# A minibinder for a Flavobacterium Knr4/Smi1-like protein

A surface of exposed aromatic rings bordered by charges asks a binder to cover nonpolar groups without stranding polar ones away from water. The site studied here, on a Knr4/Smi1-like domain-containing protein from Flavobacterium, posed that problem to a 64-residue helical minibinder. All structures and outcomes below were computed from predicted models of the interface, not measured.

Target sequence: MEIEYLQKLKDNPERYPKDREFRFGIKGISIDEIQDLEKLYNNGNHFPKCLRELLFLSGEYSYTFDYGISDSQKEMQEMFREYLEEKGRVIFKPYYIIEVYDGYQFFFVYLDEGDDPQIYEAHPGSSSGAWIRSLGRTIKEYVEFYIDNMKKYGDNFN

Starting binder: MHGIFHFFNRLLIELEKIPLSEAEKESIPQEVIQAILDEMPESDDPEEVYQEAQEFFKELIESL

Co-folded model of the target and the binder:
Amino acid sequence: MEIEYLQKLKDNPERYPKDREFRFGIKGISIDEIQDLEKLYNNGNHFPKCLRELLFLSGEYSYTFDYGISDSQKEMQEMFREYLEEKGRVIFKPYYIIEVYDGYQFFFVYLDEGDDPQIYEAHPGSSSGAWIRSLGRTIKEYVEFYIDNMKKYGDNFN
Amino acid sequence: MHGIFHFFNRLLIELEKIPLSEAEKESIPQEVIQAILDEMPESDDPEEVYQEAQEFFKELIESL
């Protein structure tokens, strides 16, 4: 796959520093697996190019995004989509979950907002009606910011 | 499982949403690092440290 958005991730395949971190590198999933996810979650249409690159470079495991305890991208999607149903919450457009963390909170992107979509944070268990908010960065911007901060400040967390 | 740096990076993203002077923008990353180092307990159990860090950062972000 030709890399257009995430060249910095491709060029920095290992997290720095490596001391007590469990997620030191990246490993991608196949184009066939990406196409299967596109069938499931985007009606067979391609994901945004940056999302396709993210999965190709780091969809198996990643130091920039936490996939939680799931064994695969599909399992992560199923688990958190099921939780949304249990909470009676609905995301009304095609979307894809890109990171998960405790309390069944997650980051996601809309699949119709261009090739490098904005990241949103969801809090489905919130008592507030305003349970989704923008992170203020696209996938590329988040990844580049992460890598830049890793290089600049990472030594402070040894 | 991701370490404390993962949550530091998220906190910096949230702090960018606050209107800050140029001097504040330059000093905030080091102030946040120092606050993390001062508040985080030392533990031999990495899973316990990760869980405490996650709760600490969640509360800190909510206070912004």

Each step made substitutions in the parent, meaning the best binder so far.

## The first helix and the target's strands

Step 1 made Ile4Thr/Arg10Lys/Lys17Arg, where the old residues touched target Phe157, Phe107 and the Ser134 backbone, respectively. The variant was expected to bind about as well as the parent and was not kept. Those contacts survived and binder Lys10 added a salt bridge to target Glu99, perhaps offset by losses elsewhere, including binder Tyr50's hydrogen bond to target Asp66.

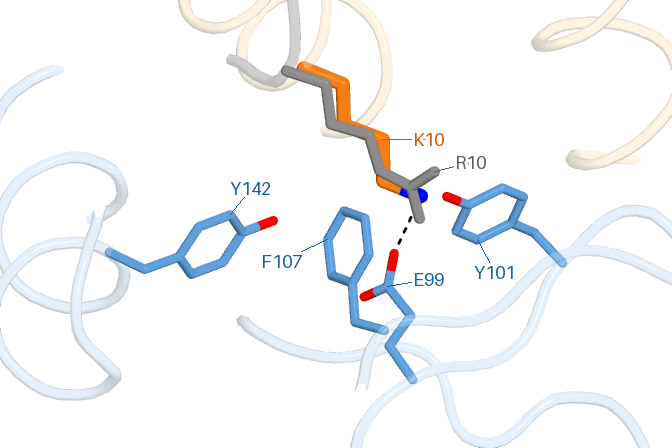
Arg10Lys near target Glu99, Tyr101 and Phe107, with the old side chain gray, the new one orange and target residues blue. Here and below, any dashes link polar atoms that lie close in one sampled model; only those that persist from model to model count as bonds in the text.

Step 2, Lys58Asn, changed a third-helix residue that grazed target Asp102 and Gln105. Expected binding stayed level, and the parent remained. The asparagine found no steady partner, suggesting that this position contributed little.

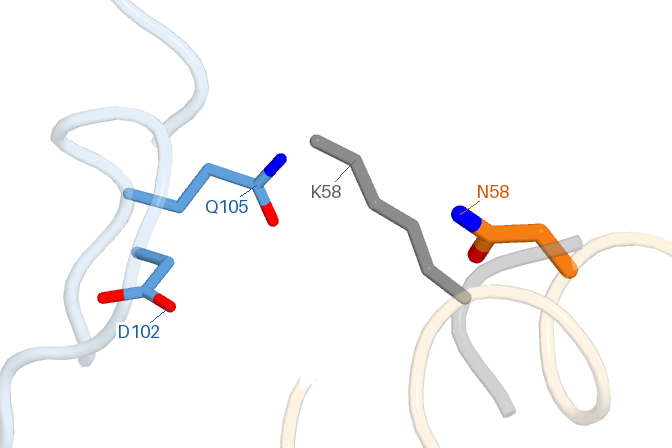
Lys58Asn beside target Asp102 and Gln105.

Step 3, Ile13Val, shortened a first-helix side chain nestled among target Leu135, Arg137, Tyr142 and Phe145. This design was expected to be a stronger binder and became the parent. Valine kept all those partners except the arginine, while binder Leu12 gained target Asn149 and Tyr153. The smaller branched side chain may have let the helix settle better against the target.

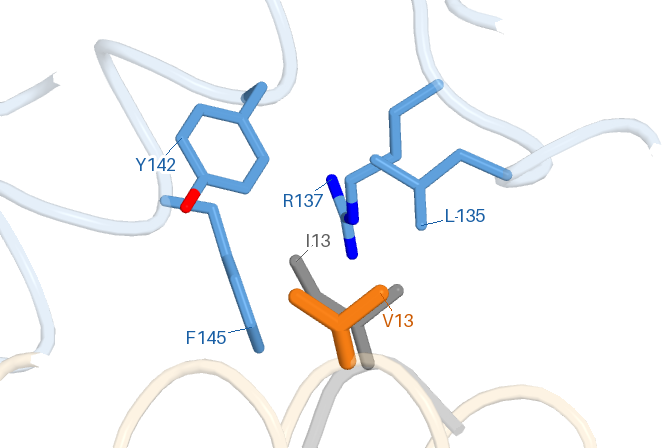
Ile13Val among target Leu135, Arg137, Tyr142 and Phe145.

## The amino terminus and the rim

Step 4 combined Met1Phe/His2Ile/Asn9Met. The methionine brushed target Phe24, the histidine hydrogen-bonded to the backbone of target Ser62 and Phe65, and the asparagine to target Asn149. No change in binding was expected, so the parent stayed. Binder Phe1 and Ile2 only skimmed target Asp66, while binder Met9 lay against target Phe145, Tyr146 and Asn149. New nonpolar contact may have balanced the lost hydrogen bonds.

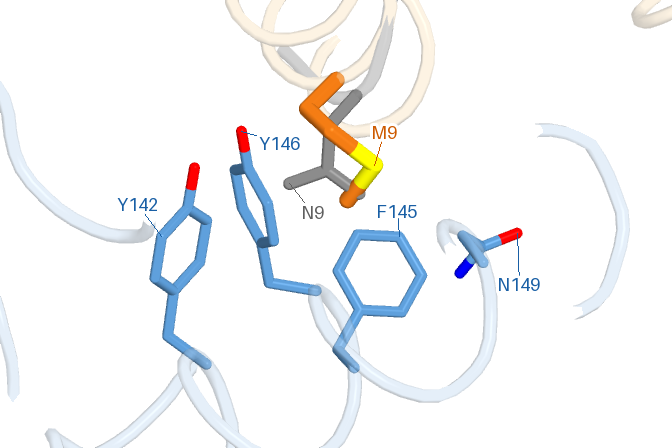
Asn9Met with target Phe145, Tyr146 and Asn149.

In step 5, Met1Ser/Ala23Glu/Leu37Gln, the old methionine and leucine lightly touched target Phe24 and Asn156, respectively, and the alanine had no steady partner. A stronger binder was expected, and all three substitutions were carried forward. Binder Gln37 hydrogen-bonded to the backbone of target Asn156, while binder His2 and Phe5 gained target Arg15 and Pro17. Binder Ser1 made only light contact and Glu23 nothing steady. Polar groups plausibly suited this rim, though no substitution was isolated.

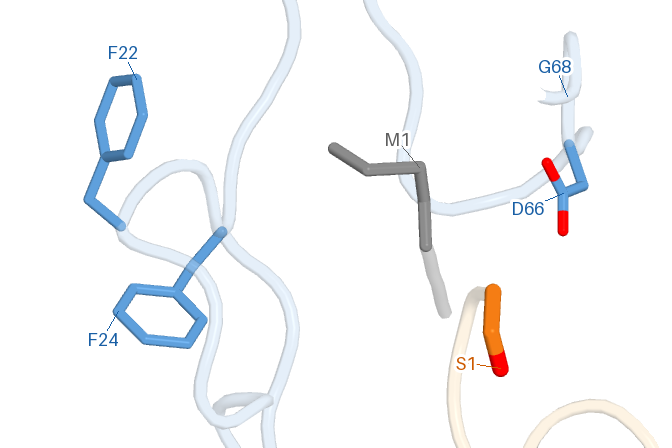
Met1Ser near target Phe22, Phe24 and Asp66.

Step 6, Lys17Asp, reversed a positive charge lying close to target Arg133. The design was expected to be neither stronger nor weaker and was set aside. Aspartate formed a salt bridge with target Arg137, but such pairs often gain little when they compete with water.

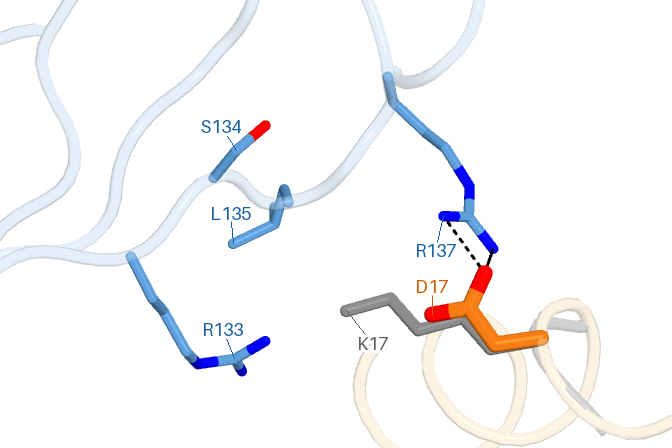
Lys17Asp near target Arg133 and Arg137.

Step 7, Glu42Tyr, replaced a second-helix residue without steady target contact. Expected strength was about the same, and the parent stood. The tyrosine also found no partner, probably being too far away.

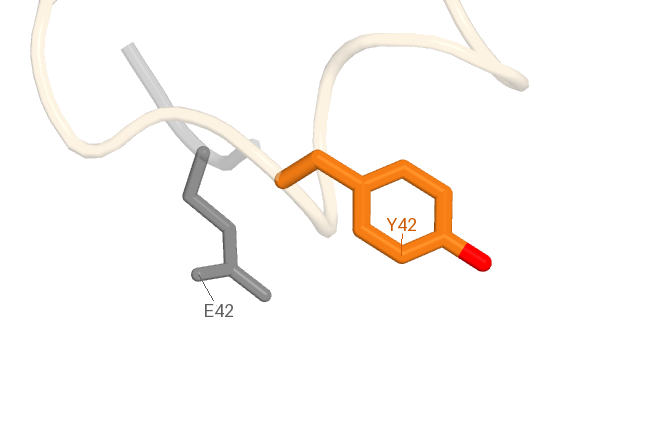
Glu42Tyr, with the old binder laid onto the new pose and no target residue close enough to draw.

## The aromatic face and its surroundings

Step 8 made Phe8Trp/Asn9Met/Glu26Arg. The phenylalanine rested on target Tyr153 and Phe157, the asparagine bonded to target Asn149, and the glutamate grazed target Lys152. The variant was expected to be a much weaker binder and was dropped. It could not be placed reliably on the target. Since Asn9Met was tolerated in step 4, likelier causes were tryptophan's bulk or an arginine near the target's lysine.

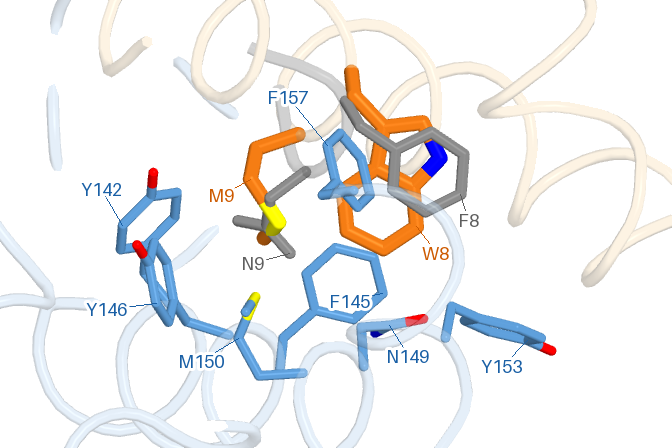
Asn9Met and Phe8Trp with target Tyr146, Asn149, Tyr153 and Phe157.

Step 9, Lys25Val/Asp44Glu, changed a second-helix lysine with no steady partner and a loop aspartate that brushed target Arg20. Far weaker binding was expected, and the parent was retained. No dependable binding geometry emerged, which the sparse original contacts did not explain.

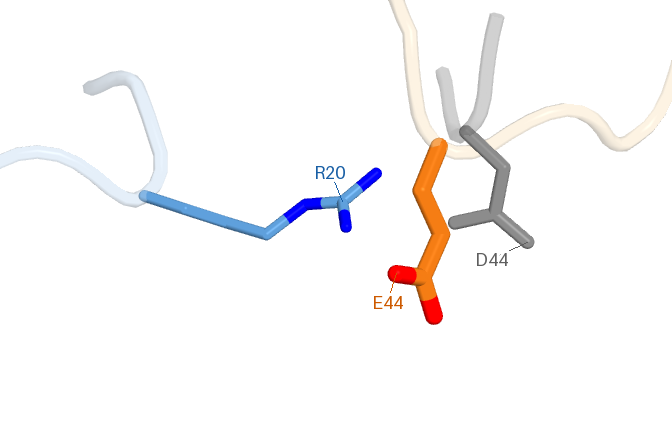
Asp44Glu near target Arg20, with the variant laid onto the parent's pose.

Step 10 was His2Tyr/Glu16Arg/Glu47Asp. The histidine hydrogen-bonded to the target loop from Ser62 to Asp66, binder Glu16 paired with target Arg137, and binder Glu47 sat near target Asp102. This design was expected to be a far weaker binder and was discarded. Its placement was uncertain. Tyrosine may have disrupted the histidine's bonds, or the new arginine repelled the target's, although step 4 had replaced that histidine without net cost.

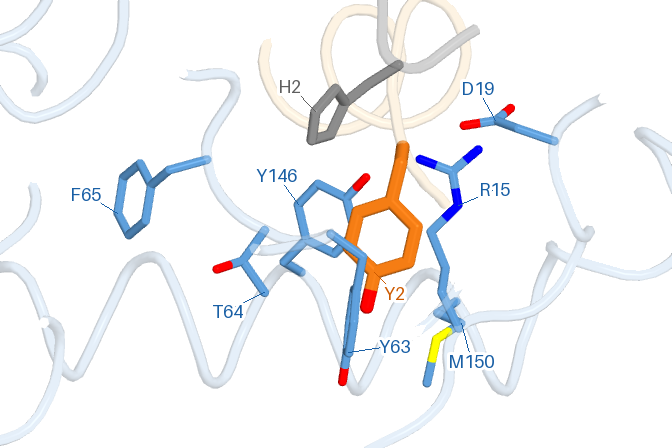
His2Tyr near target Arg15, Tyr63 and Phe65, with the variant laid onto the parent's pose.

In step 11, Phe5Gly/Gln30Leu/Ser43Gln, the old ring sat among target Pro17, Tyr146, Asn149, Met150 and Phe157. The old glutamine skimmed target Tyr153 and Asn156, and the serine had no steady contact. A much weaker binder was expected, so none was kept. Binder Leu30 met target Tyr153, but the glycine scarcely reached the ring's former neighbors. Emptying that pocket, with a residue that also destabilizes helices, was the likeliest cause, though not tested alone.

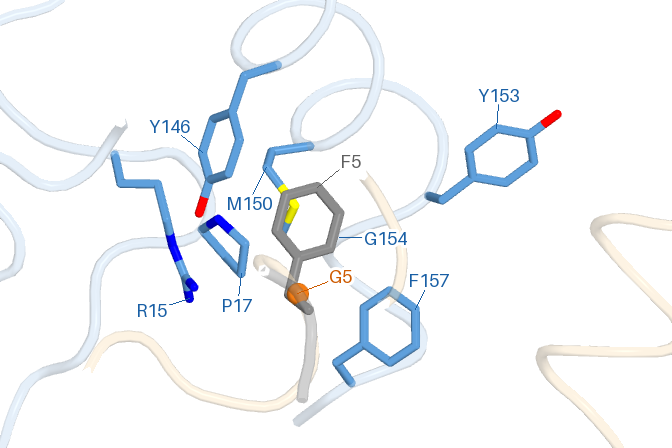
Phe5Gly among target Pro17, Tyr146, Met150 and Phe157.

Step 12, Glu16Leu/Ser43Met, replaced the glutamate touching target Arg137 and Phe145, along with the same loop serine. Binding was expected to be much weaker, and the parent stayed. The complex had no reliable arrangement. Losing the salt bridge may have mattered in this parent, but an effect on the binder's loop was also possible.

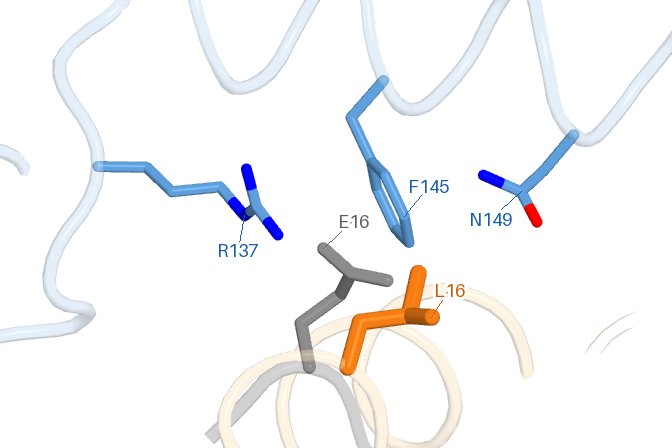
Glu16Leu beside target Arg137, Phe145 and Asn149.

## Around target Tyr153 and Phe157

Step 13 made Ile4Val/Pro29Ala, at residues lying against target Phe157 and Tyr153, respectively. The result was expected to be a stronger binder and became the parent. Both contacts persisted, and binder Glu26 gained a hydrogen bond to target Tyr153, although binder Glu16 lost its salt bridge. Alanine may have allowed a more regular second helix than proline, but the valine could share the credit.

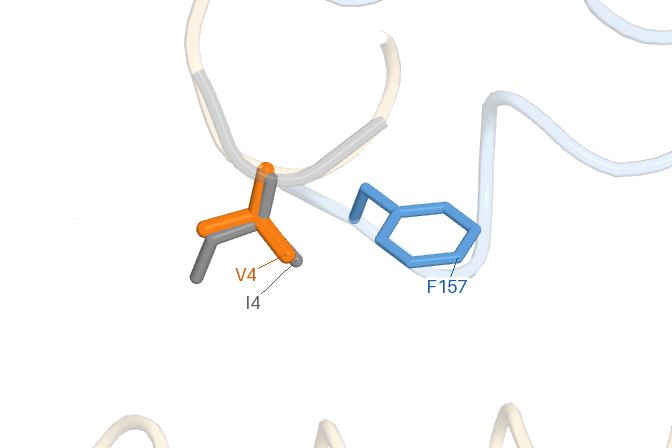
Ile4Val against target Phe157.

Step 14 was Glu16Gln/Ala29Leu/Ile33His. The glutamate touched target Phe145, the alanine target Tyr153, and the isoleucine target Tyr153, Asn156 and Phe157. Expected to be a far weaker binder, the variant was dropped. Binder Gln16 hydrogen-bonded to target Arg137, but binder Leu29 and His33 both lost target Tyr153. Added bulk and polarity probably spoiled the second helix's fit.

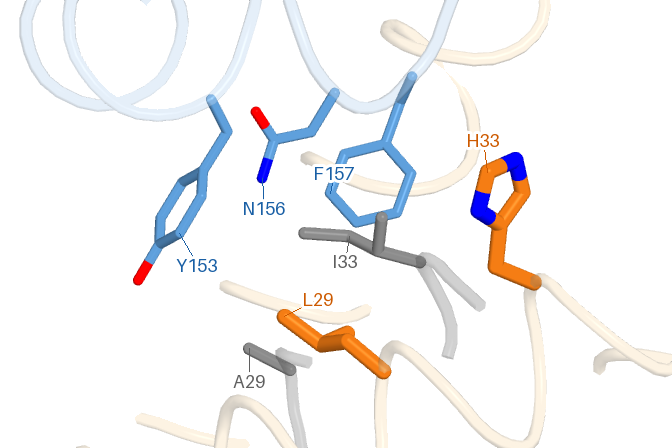
Ile33His and Ala29Leu with target Tyr153, Asn156 and Phe157.

Step 15, Arg10Glu/Leu12Glu, changed an arginine lying on target Tyr101 and Phe107 and a leucine covering target Phe145, Asn149 and Tyr153. Much weaker binding was expected, leaving the parent in place. No trustworthy pose emerged. Burying a carboxylate in place of leucine was probably costly, and binder Glu10 may have repelled target Glu99.

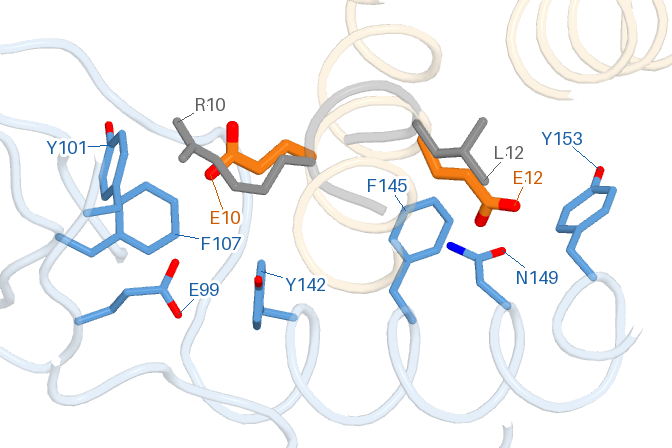
Arg10Glu and Leu12Glu near target Glu99, Phe107, Phe145 and Tyr153, with the variant laid onto the parent's pose.

Step 16 combined Glu26Arg/Ala29Phe/Glu47Asp. Binder Glu26 bonded to target Lys152 and Tyr153, the alanine touched that tyrosine, and binder Glu47 met target Asp102. This variant was expected to be a much weaker binder and was not adopted. The phenylalanine still reached the tyrosine, but the arginine and aspartate had no steady contacts. Charge reversal beside the target's lysine was a plausible cause, as in step 8, though never isolated.

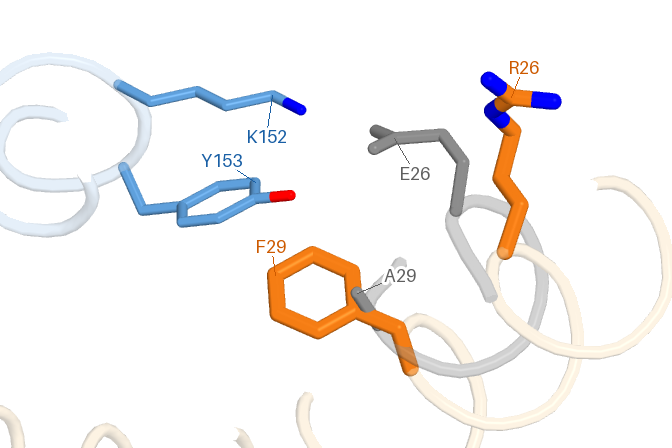
Glu26Arg and Ala29Phe beside target Lys152 and Tyr153.

## The flanks of the first helix

Step 17, Arg10Gly/Glu16Phe, replaced the arginine on target Tyr101 and Phe107 and the glutamate on target Phe145. Expected binding was essentially unchanged, and the parent stayed. Glycine made no steady contact, while phenylalanine kept the glutamate's partner. Neither charge appeared essential here, although one substitution may have compensated for the other.

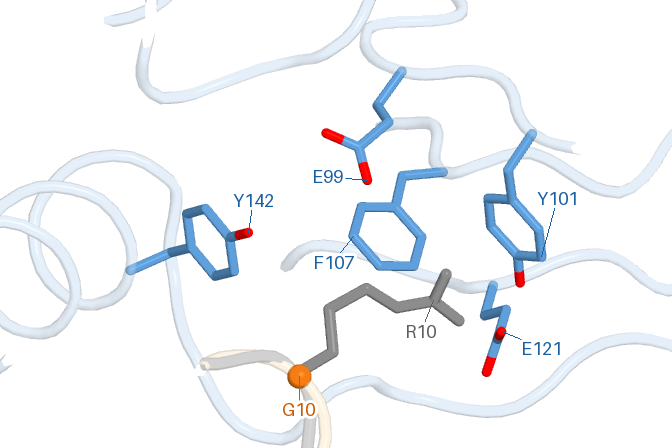
Arg10Gly near target Glu99, Tyr101 and Phe107.

Step 18, Glu16Asp, shortened the same glutamate beside target Phe145. The design was expected to bind comparably and was not kept. Aspartate held that contact and restored the salt bridge to target Arg137, suggesting that this ion pair added little.

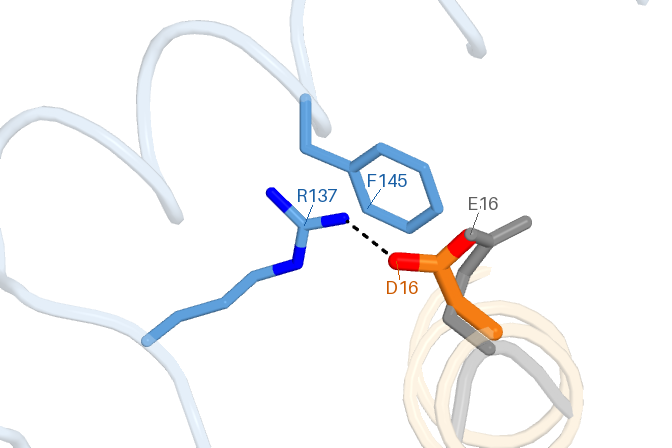
Glu16Asp with target Arg137 and Phe145.

## The whole interface

The best design came from step 13 and carried Met1Ser/Ile4Val/Ile13Val/Ala23Glu/Pro29Ala/Leu37Gln. It was expected to be a far stronger binder than the start, and its interface was predicted with confidence.

Final binder: SHGVFHFFNRLLVELEKIPLSEEEKESIAQEVIQAIQDEMPESDDPEEVYQEAQEFFKELIESL

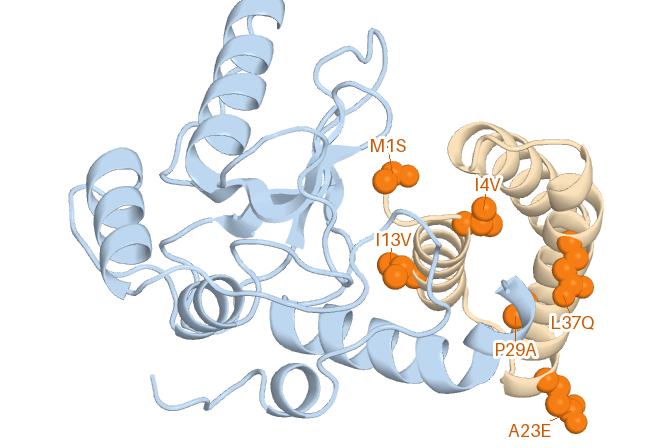
The final complex, with the target pale blue, the binder pale orange and side chains that differ from the start as orange spheres.

The predictions favored nonpolar cover for the target's aromatic face from Tyr142 to Phe157. The binder supplied it with rings at Phe5 and Phe8, aliphatic chains at Leu12, Ile33 and Ile36, and compact residues at Val4, Val13 and Ala29. Among these, only Val13 had its benefit isolated. Around that core, the favored design placed polar binder side chains: His2 at target Asp66 and its loop, His6 at target Glu99 and Tyr146, Asn9 at target Asn149, Glu26 at target Lys152 and Tyr153, and Gln37 at target Asn156.

Added salt bridges from binder positions 10, 16 and 17 brought no predicted gain. The predictions disfavored designs that removed the binder's ring at position 5, enlarged it at 8, charged position 12, put arginine at 26, or added bulk at 29 or polarity at 33, although each of these changes came with other substitutions.